The target is a MazG-type NTP pyrophosphohydrolase from Gammaproteobacteria, annotated as containing a putative catalytic core domain. The sequence used here may be just one domain of the protein.

Target sequence: MKFSDLEKSALQLNELYEQLEIKRYGRIWTTGELALGFVGDVGDLAKLIQANAGIRDIDDCKAKLGHELSDCLWSIIVLANKCGIDLEAEFVRNTRELAEYVSGEIGT

The starting design is an 87-residue minibinder with three helices: SEAMKQALLAQVERLREVVEDLEEFFKAAGDEEGLEIAENVKKLLDNYEEAIENDDDEEAKENNEDVLEGFVVFFTQFIKSQRAQAQ

Backbone model:
Amino acid sequence: MKFSDLEKSALQLNELYEQLEIKRYGRIWTTGELALGFVGDVGDLAKLIQANAGIRDIDDCKAKLGHELSDCLWSIIVLANKCGIDLEAEFVRNTRELAEYVSGEIGT
Amino acid sequence: SEAMKQALLAQVERLREVVEDLEEFFKAAGDEEGLEIAENVKKLLDNYEEAIENDDDEEAKENNEDVLEGFVVFFTQFIKSQRAQAQ
Repeated sequence: MKFSDLEKSALQLNELYEQLEIKRYGRIWTTGELALGFVGDVGDLAKLIQANAGIRDIDDCKAKLGHELSDCLWSIIVLANKCGIDLEAEFVRNTRELAEYVSGEIGT
Repeated sequence: SEAMKQALLAQVERLREVVEDLEEFFKAAGDEEGLEIAENVKKLLDNYEEAIENDDDEEAKENNEDVLEGFVVFFTQFIKSQRAQAQ
């Protein structure tokens, strides 16, 4: 399965959400409103990471952590798309550049 | 619409809960800077909430941006506080 297949799935789901938003609210959420939704997802993820390390007690922590990581990925894909960013290209370029930097710091 | 207003207000309350839950770690760590940052974010959320309730779209847009910036500072401090406790 390619990353582009995951992007396609996320964007197709977002199209459904936008239809529902228009039906319910008369408009879609703005990019800034979606970004705040992602901030909420990050906050929830932080709580679940603490629970997984035993610092906070949350029932069904591992399953909830998996779901929250998936929500975070969905948000990143949708925000990149709304901002006109080729996310896969940026990820490949950035991780290659960081790998080169880190390898130099290690001295390999 | 009234439905959109209620959805946005629910999102504000979700974000307020995130701040309240995570600031407990600042309290446990004695991180006074973190607590001040948390209070500032709560004030930014109050401003955003008020703009939404008043249907002030231009103010709501500005407050949305302010809340985003406030959370950048908040999560940065949260990471610093967690690293200090791990050591």

The site runs along a target helix from G32 to Q50. Its exposed face combines hydrophobic residues (A35, L36, V39, V42, A46) with glycines (G37, G40, G43), bordered by the charges of E33, D44 and K47. Target Y25, R27 and W29 sit at one end, and a loop carrying I55 and R56 at the other. The binder lays helices 1 and 3 along this surface. All the structures and outcomes below are computed predictions of the interface, not measurements.

The first mutant, L8M, leaves predicted binding about the same. In binder helix 1, the leucine rests against target E33, whereas methionine leans toward target W29. This looks like an even trade of contacts, and L8 stays.

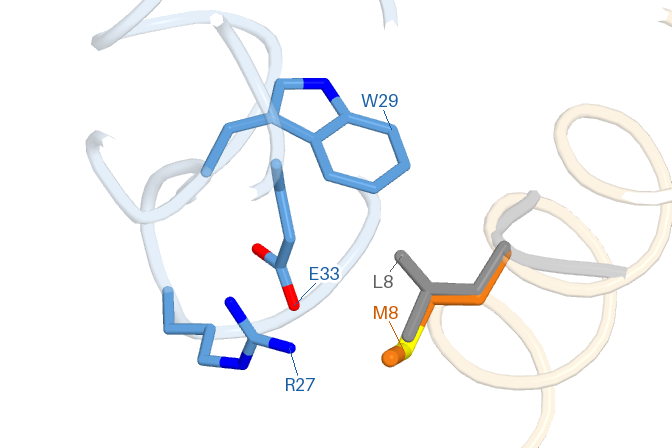
L8M near target R27, W29 and E33, with the old side chain in gray, the new one in orange and target residues in blue. The close-ups each come from a single predicted structure, whose polar contacts are dashed; the text goes by what most predictions agree on, which may be fewer bonds.

M4F is a poorer predicted binder. The methionine, near the start of helix 1, nestles among target Y25, R27 and W29. With phenylalanine there is no reliable pose to inspect, so it is only a guess that a rigid ring fits this cluster less well than a flexible chain.

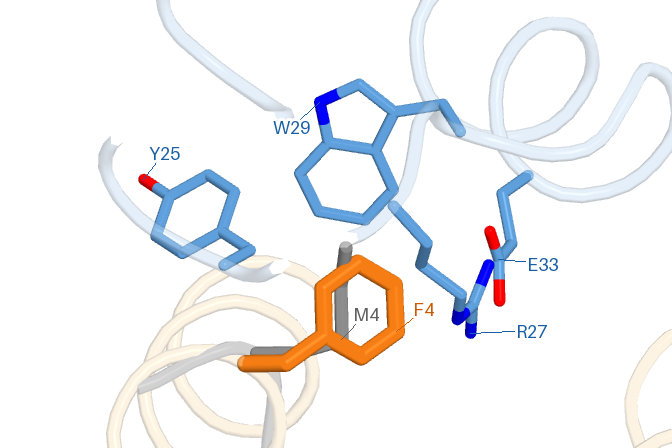
M4F with target Y25, R27, W29 and E33.

F25W+Q82N makes no real difference to predicted binding and is not kept. Binder F25, late in helix 1, contacts target Q50, I55 and R56, while tryptophan retains only I55. Binder position 82, in helix 3, just grazes target Q50 with either amide. The tolerance hints that some of the phenylalanine's contacts are worth little.

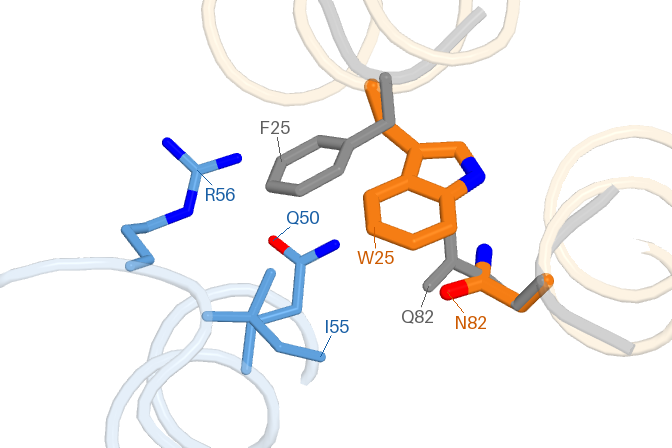
F25W+Q82N with target Q50, I55 and R56.

F71L is predicted to weaken binding. The ring of binder F71 reaches from helix 3 to target V39, in the hydrophobic middle of the site. Leucine may fill that space less completely, but the mutant's placement is too uncertain to confirm this.

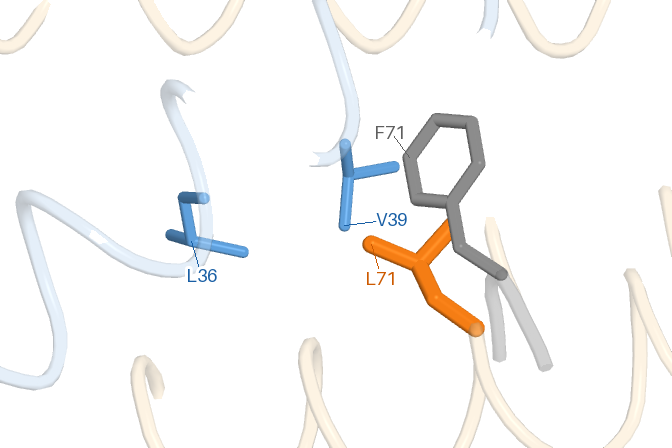
F71L beside target L36 and V39.

With Q11R+F78L, predicted binding is essentially unchanged. Arginine preserves the contacts of binder Q11 with target W29 and L36 and its hydrogen bond to the E33 backbone, and adds target G37. Binder F78 only brushes target A46 and Q50, and leucine there makes no consistent contact. Elsewhere, binder R14 loses its hydrogen bond to the target G37 backbone, and binder F25 loses target Q50. Gains and losses may cancel, and neither change is kept.

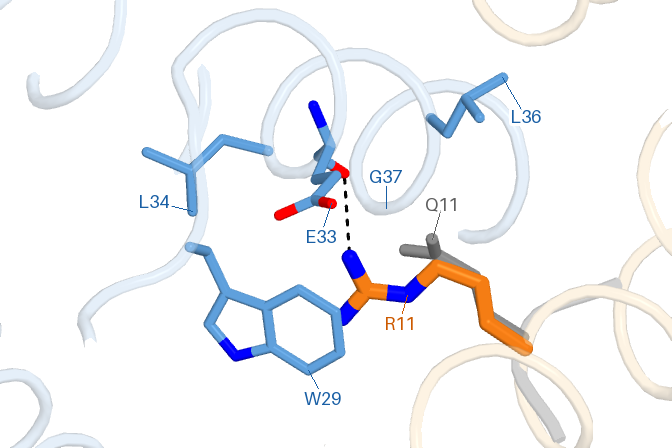
Q11R with target W29, E33, L36 and G37.

N64E is neither a better nor a poorer predicted binder. The asparagine, in helix 3, hydrogen-bonds to the backbone of target G32 and lies against G32 and L36. Glutamate keeps the packing but gives up the hydrogen bond and brings a negative charge near target E33. The contacts don't explain why that costs so little. The starting design remains the best design so far.

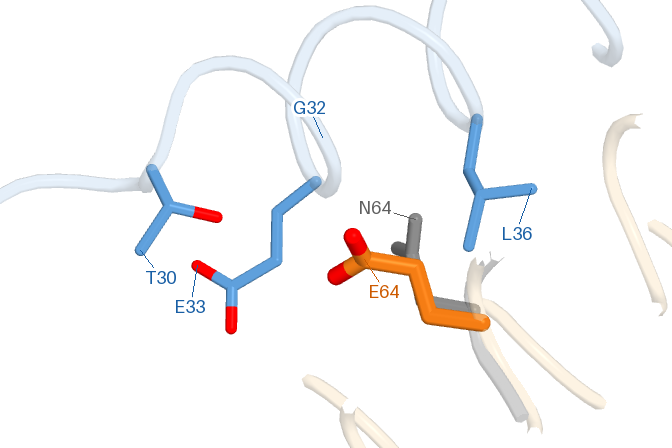
N64E with target G32, E33 and L36.

Predicted binding weakens with F25P+F71L. Proline gives up the contacts of binder F25 with target Q50, I55 and R56, while L71 still touches target V39. Proline can disrupt a helix, but F71L is already unfavorable alone, so the proline's share of the loss is unclear.

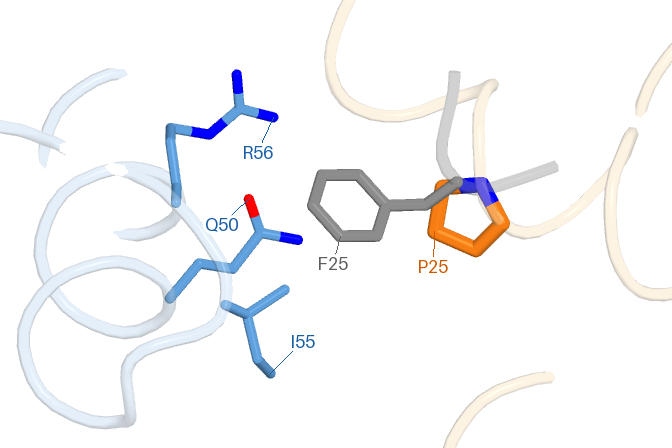
F25P with target Q50, I55 and R56.

R14H+V18I is a better predicted binder. Both positions lie in the middle of helix 1. Binder R14 forms salt bridges with target D41 and D44 and hydrogen bonds to the backbone of G37 and G40. Histidine replaces this network with a hydrogen bond to D44, while still resting on G40. At binder position 18, valine covers target G43, and isoleucine extends that coverage to G40.

Glycines leave a helix backbone exposed, so a slightly larger hydrophobic side chain may fit more snugly there. Neither change is tested alone, however, so the credit belongs to the pair. Both are carried into the best design so far.

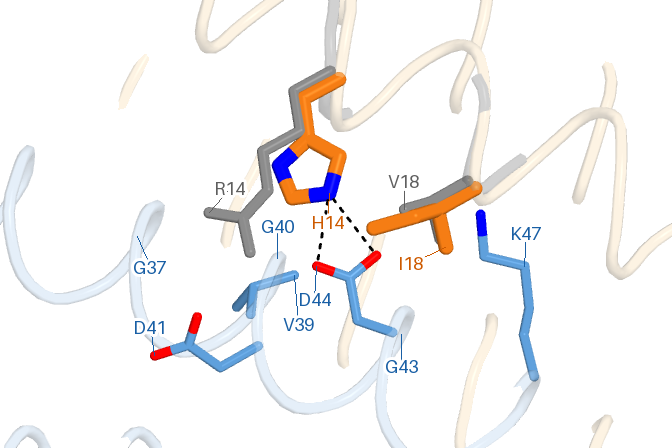
R14H+V18I with target G37, G40, D41, G43 and D44.

F25S is predicted to strengthen binding greatly. In the current background, binder F25 only skims target Q50, whereas serine forms a hydrogen bond with it. The likely benefit is that a bulky, underused hydrophobic group at the edge of the site gives way to a small polar one with a partner. S25 joins H14 and I18 in the best design so far.

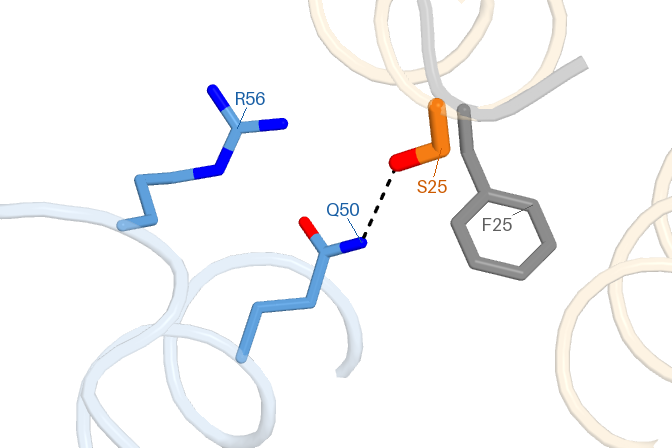
F25S beside target Q50 and R56.

I18L+L22I gives a far poorer predicted binder. Binder I18 covers target G40 and G43, but leucine shifts to G43 and K47. One turn along, binder L22 lies against target A46 and K47, while isoleucine manages only a glancing contact with R56. Binder Q11 also loses target L36. These changes merely swap isomers, which suggests that side-chain shape matters here as well as hydrophobicity, although their separate effects are unknown.

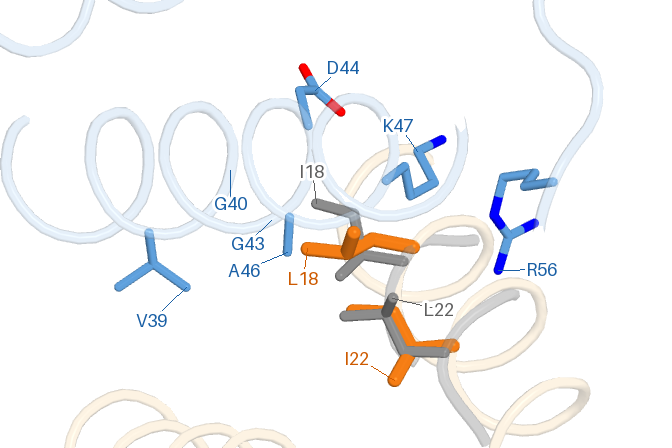
I18L+L22I with target G40, G43, A46, K47 and R56.

M4Q weakens predicted binding. Glutamine reaches target Y25 and R27, just as methionine does in this background. Further along helix 1, though, binder A7 loses target W29, and binder I18 trades target G40 for D44. A polar amide may seat this end of the helix less well. Together with M4F, the result suggests that methionine suits the spot by being both flexible and nonpolar.

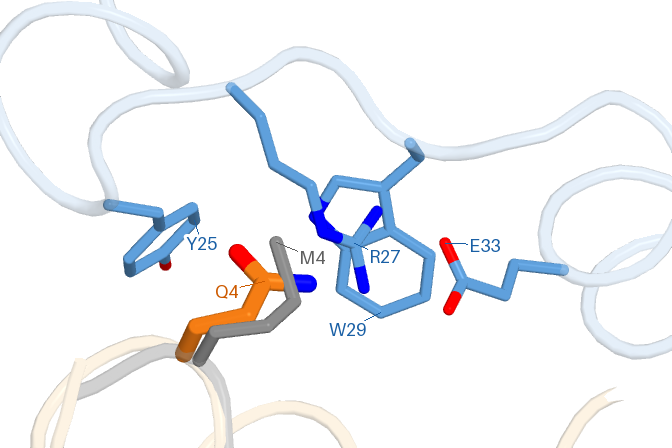
M4Q with target Y25, R27, W29 and E33.

For F71P, the prediction is much weaker binding. The change removes the ring that meets target V39, and the mutant cannot be placed with confidence. Proline lacks the backbone NH that a helix needs for its hydrogen bonding, so it probably distorts helix 3 as well as shrinking the contact surface.

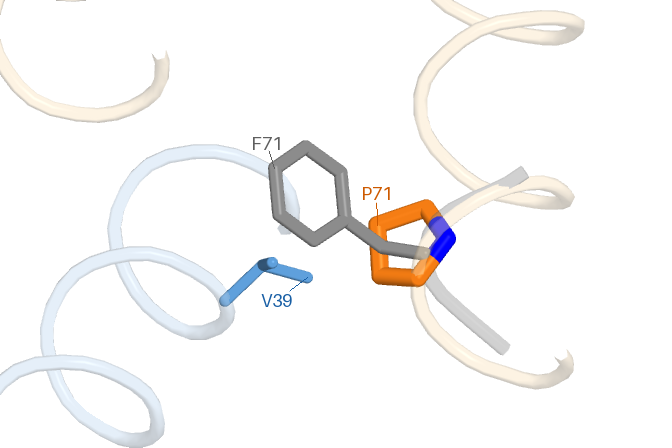
F71P beside target V39.

L68F is predicted to strengthen binding. From helix 3, the leucine contacts target A35 and L36, and phenylalanine keeps both while also reaching V39. The larger ring appears to cover more of this hydrophobic patch. F68 is carried forward, so the best design so far now has R14H+V18I+F25S+L68F.

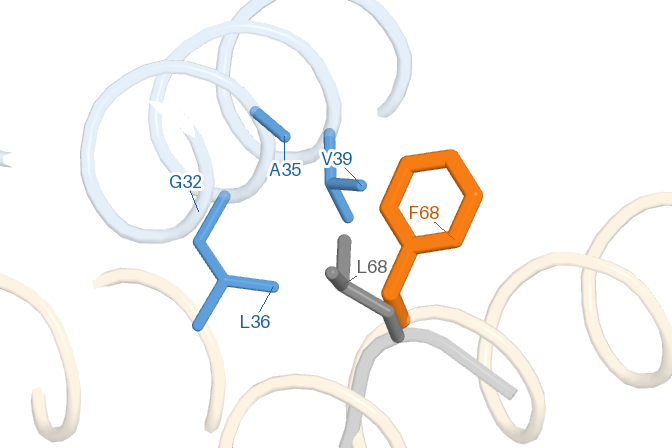
L68F with target G32, A35, L36 and V39.

D21E+F68A is a poorer predicted binder. At binder position 21, glutamate does what aspartate does: it lies against target K47, forms a salt bridge with it, and hydrogen-bonds through its own backbone to target R56. Alanine at 68 loses target A35 and V39 and scarcely reaches L36. The missing ring is the likelier cause, though this mutant does not isolate it.

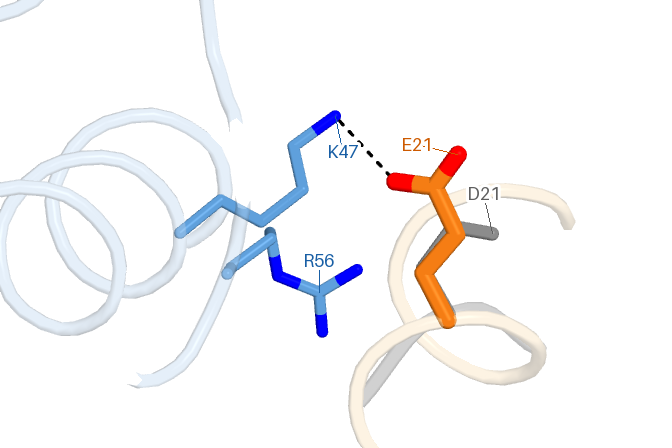
D21E with target K47 and R56.

L8W is predicted to weaken binding sharply. Binder L8 now sits against target W29 and E33. Tryptophan stays in contact with E33 and adds a hydrogen bond to it, but loses W29. Binder S1, Q11 and N64 also lose their hydrogen bonds to the target backbone at Y25, E33 and G32, respectively. Since methionine is tolerated here in the starting design, the bulky indole may be pushing this end of the interface out of position.

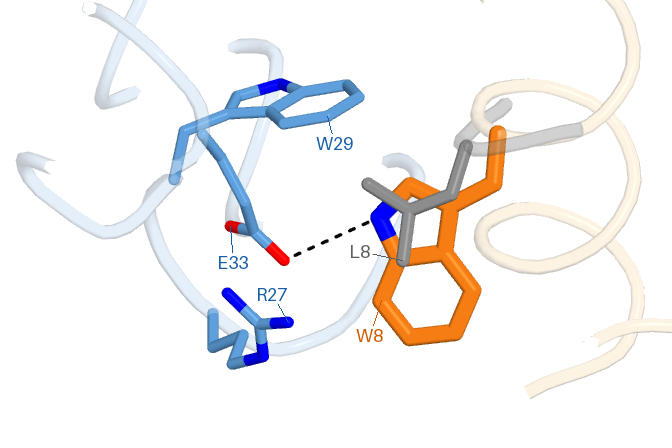
L8W with target R27, W29 and E33.

L8A+F68T makes a much poorer predicted binder. Alanine at 8 loses target E33 and only grazes W29. Threonine at 68 keeps just a faint contact with target L36, where the ring spans A35, L36 and V39. Binder N64 also stops packing against target G32 and L36, although binder M4 regains target W29. Shrinking both side chains probably leaves the interface underfilled, but the loss cannot be divided between them.

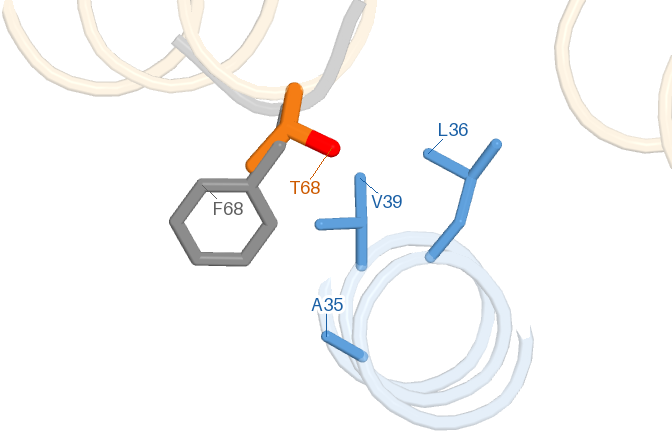
F68T with target A35, L36 and V39.

Predicted binding is weaker with F68M. Methionine contacts target A35 and L36 but misses V39, just as the original leucine does. This single change supports the idea that the ring's advantage comes from reaching V39, and F68 stays.

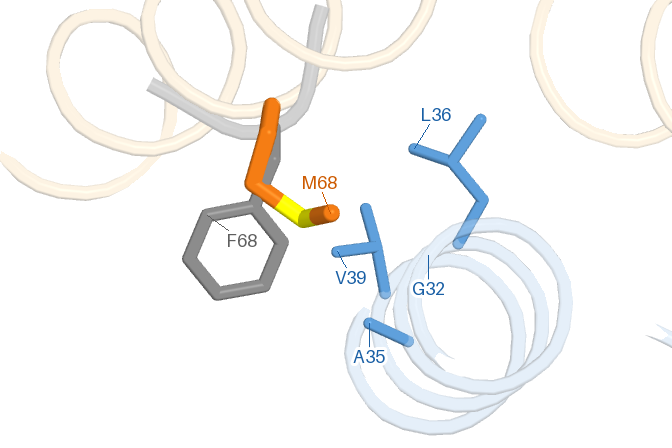
F68M with target G32, A35, L36 and V39.

The best design overall is R14H+V18I+F25S+L68F. It is a far better predicted binder than the starting design, and its interface is modelled with confidence.

Final sequence: SEAMKQALLAQVEHLREIVEDLEESFKAAGDEEGLEIAENVKKLLDNYEEAIENDDDEEAKENNEDVFEGFVVFFTQFIKSQRAQAQ

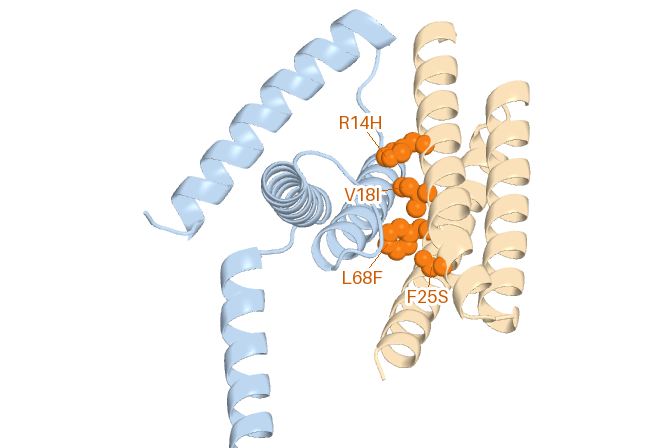
The final complex, with the target in pale blue, the binder in pale orange and the side chains changed by R14H+V18I+F25S+L68F as orange spheres.

For this target, the predictions favor broad hydrophobic coverage of A35, L36 and V39. Binder L15, Y48, V67, F68, F71 and F75 supply it, with direct evidence at 68 and 71. Phenylalanine is preferred to leucine or methionine at 68, and to leucine or proline at 71. Over target G40 and G43, the favored pairing is binder H14 with I18, even at the cost of the arginine's salt bridges, with binder L22 continuing the surface onto target A46 and K47.

At the Q50 end of the site, the predictions favor a small hydrogen-bonding residue, serine, at binder position 25, alongside an acidic residue at 21 that pairs with target K47. At the W29 end, they favor medium-sized, nonaromatic hydrophobic side chains, binder M4 and L8, with the hydrogen bonds from binder S1 and Q11 to the target backbone intact.

The changes to avoid, on these predictions, are aromatic bulk at binder positions 4 or 8, glutamine at 4, proline in the contact helices, shrinking 8 and 68 together, and treating leucine and isoleucine as interchangeable at 18 and 22.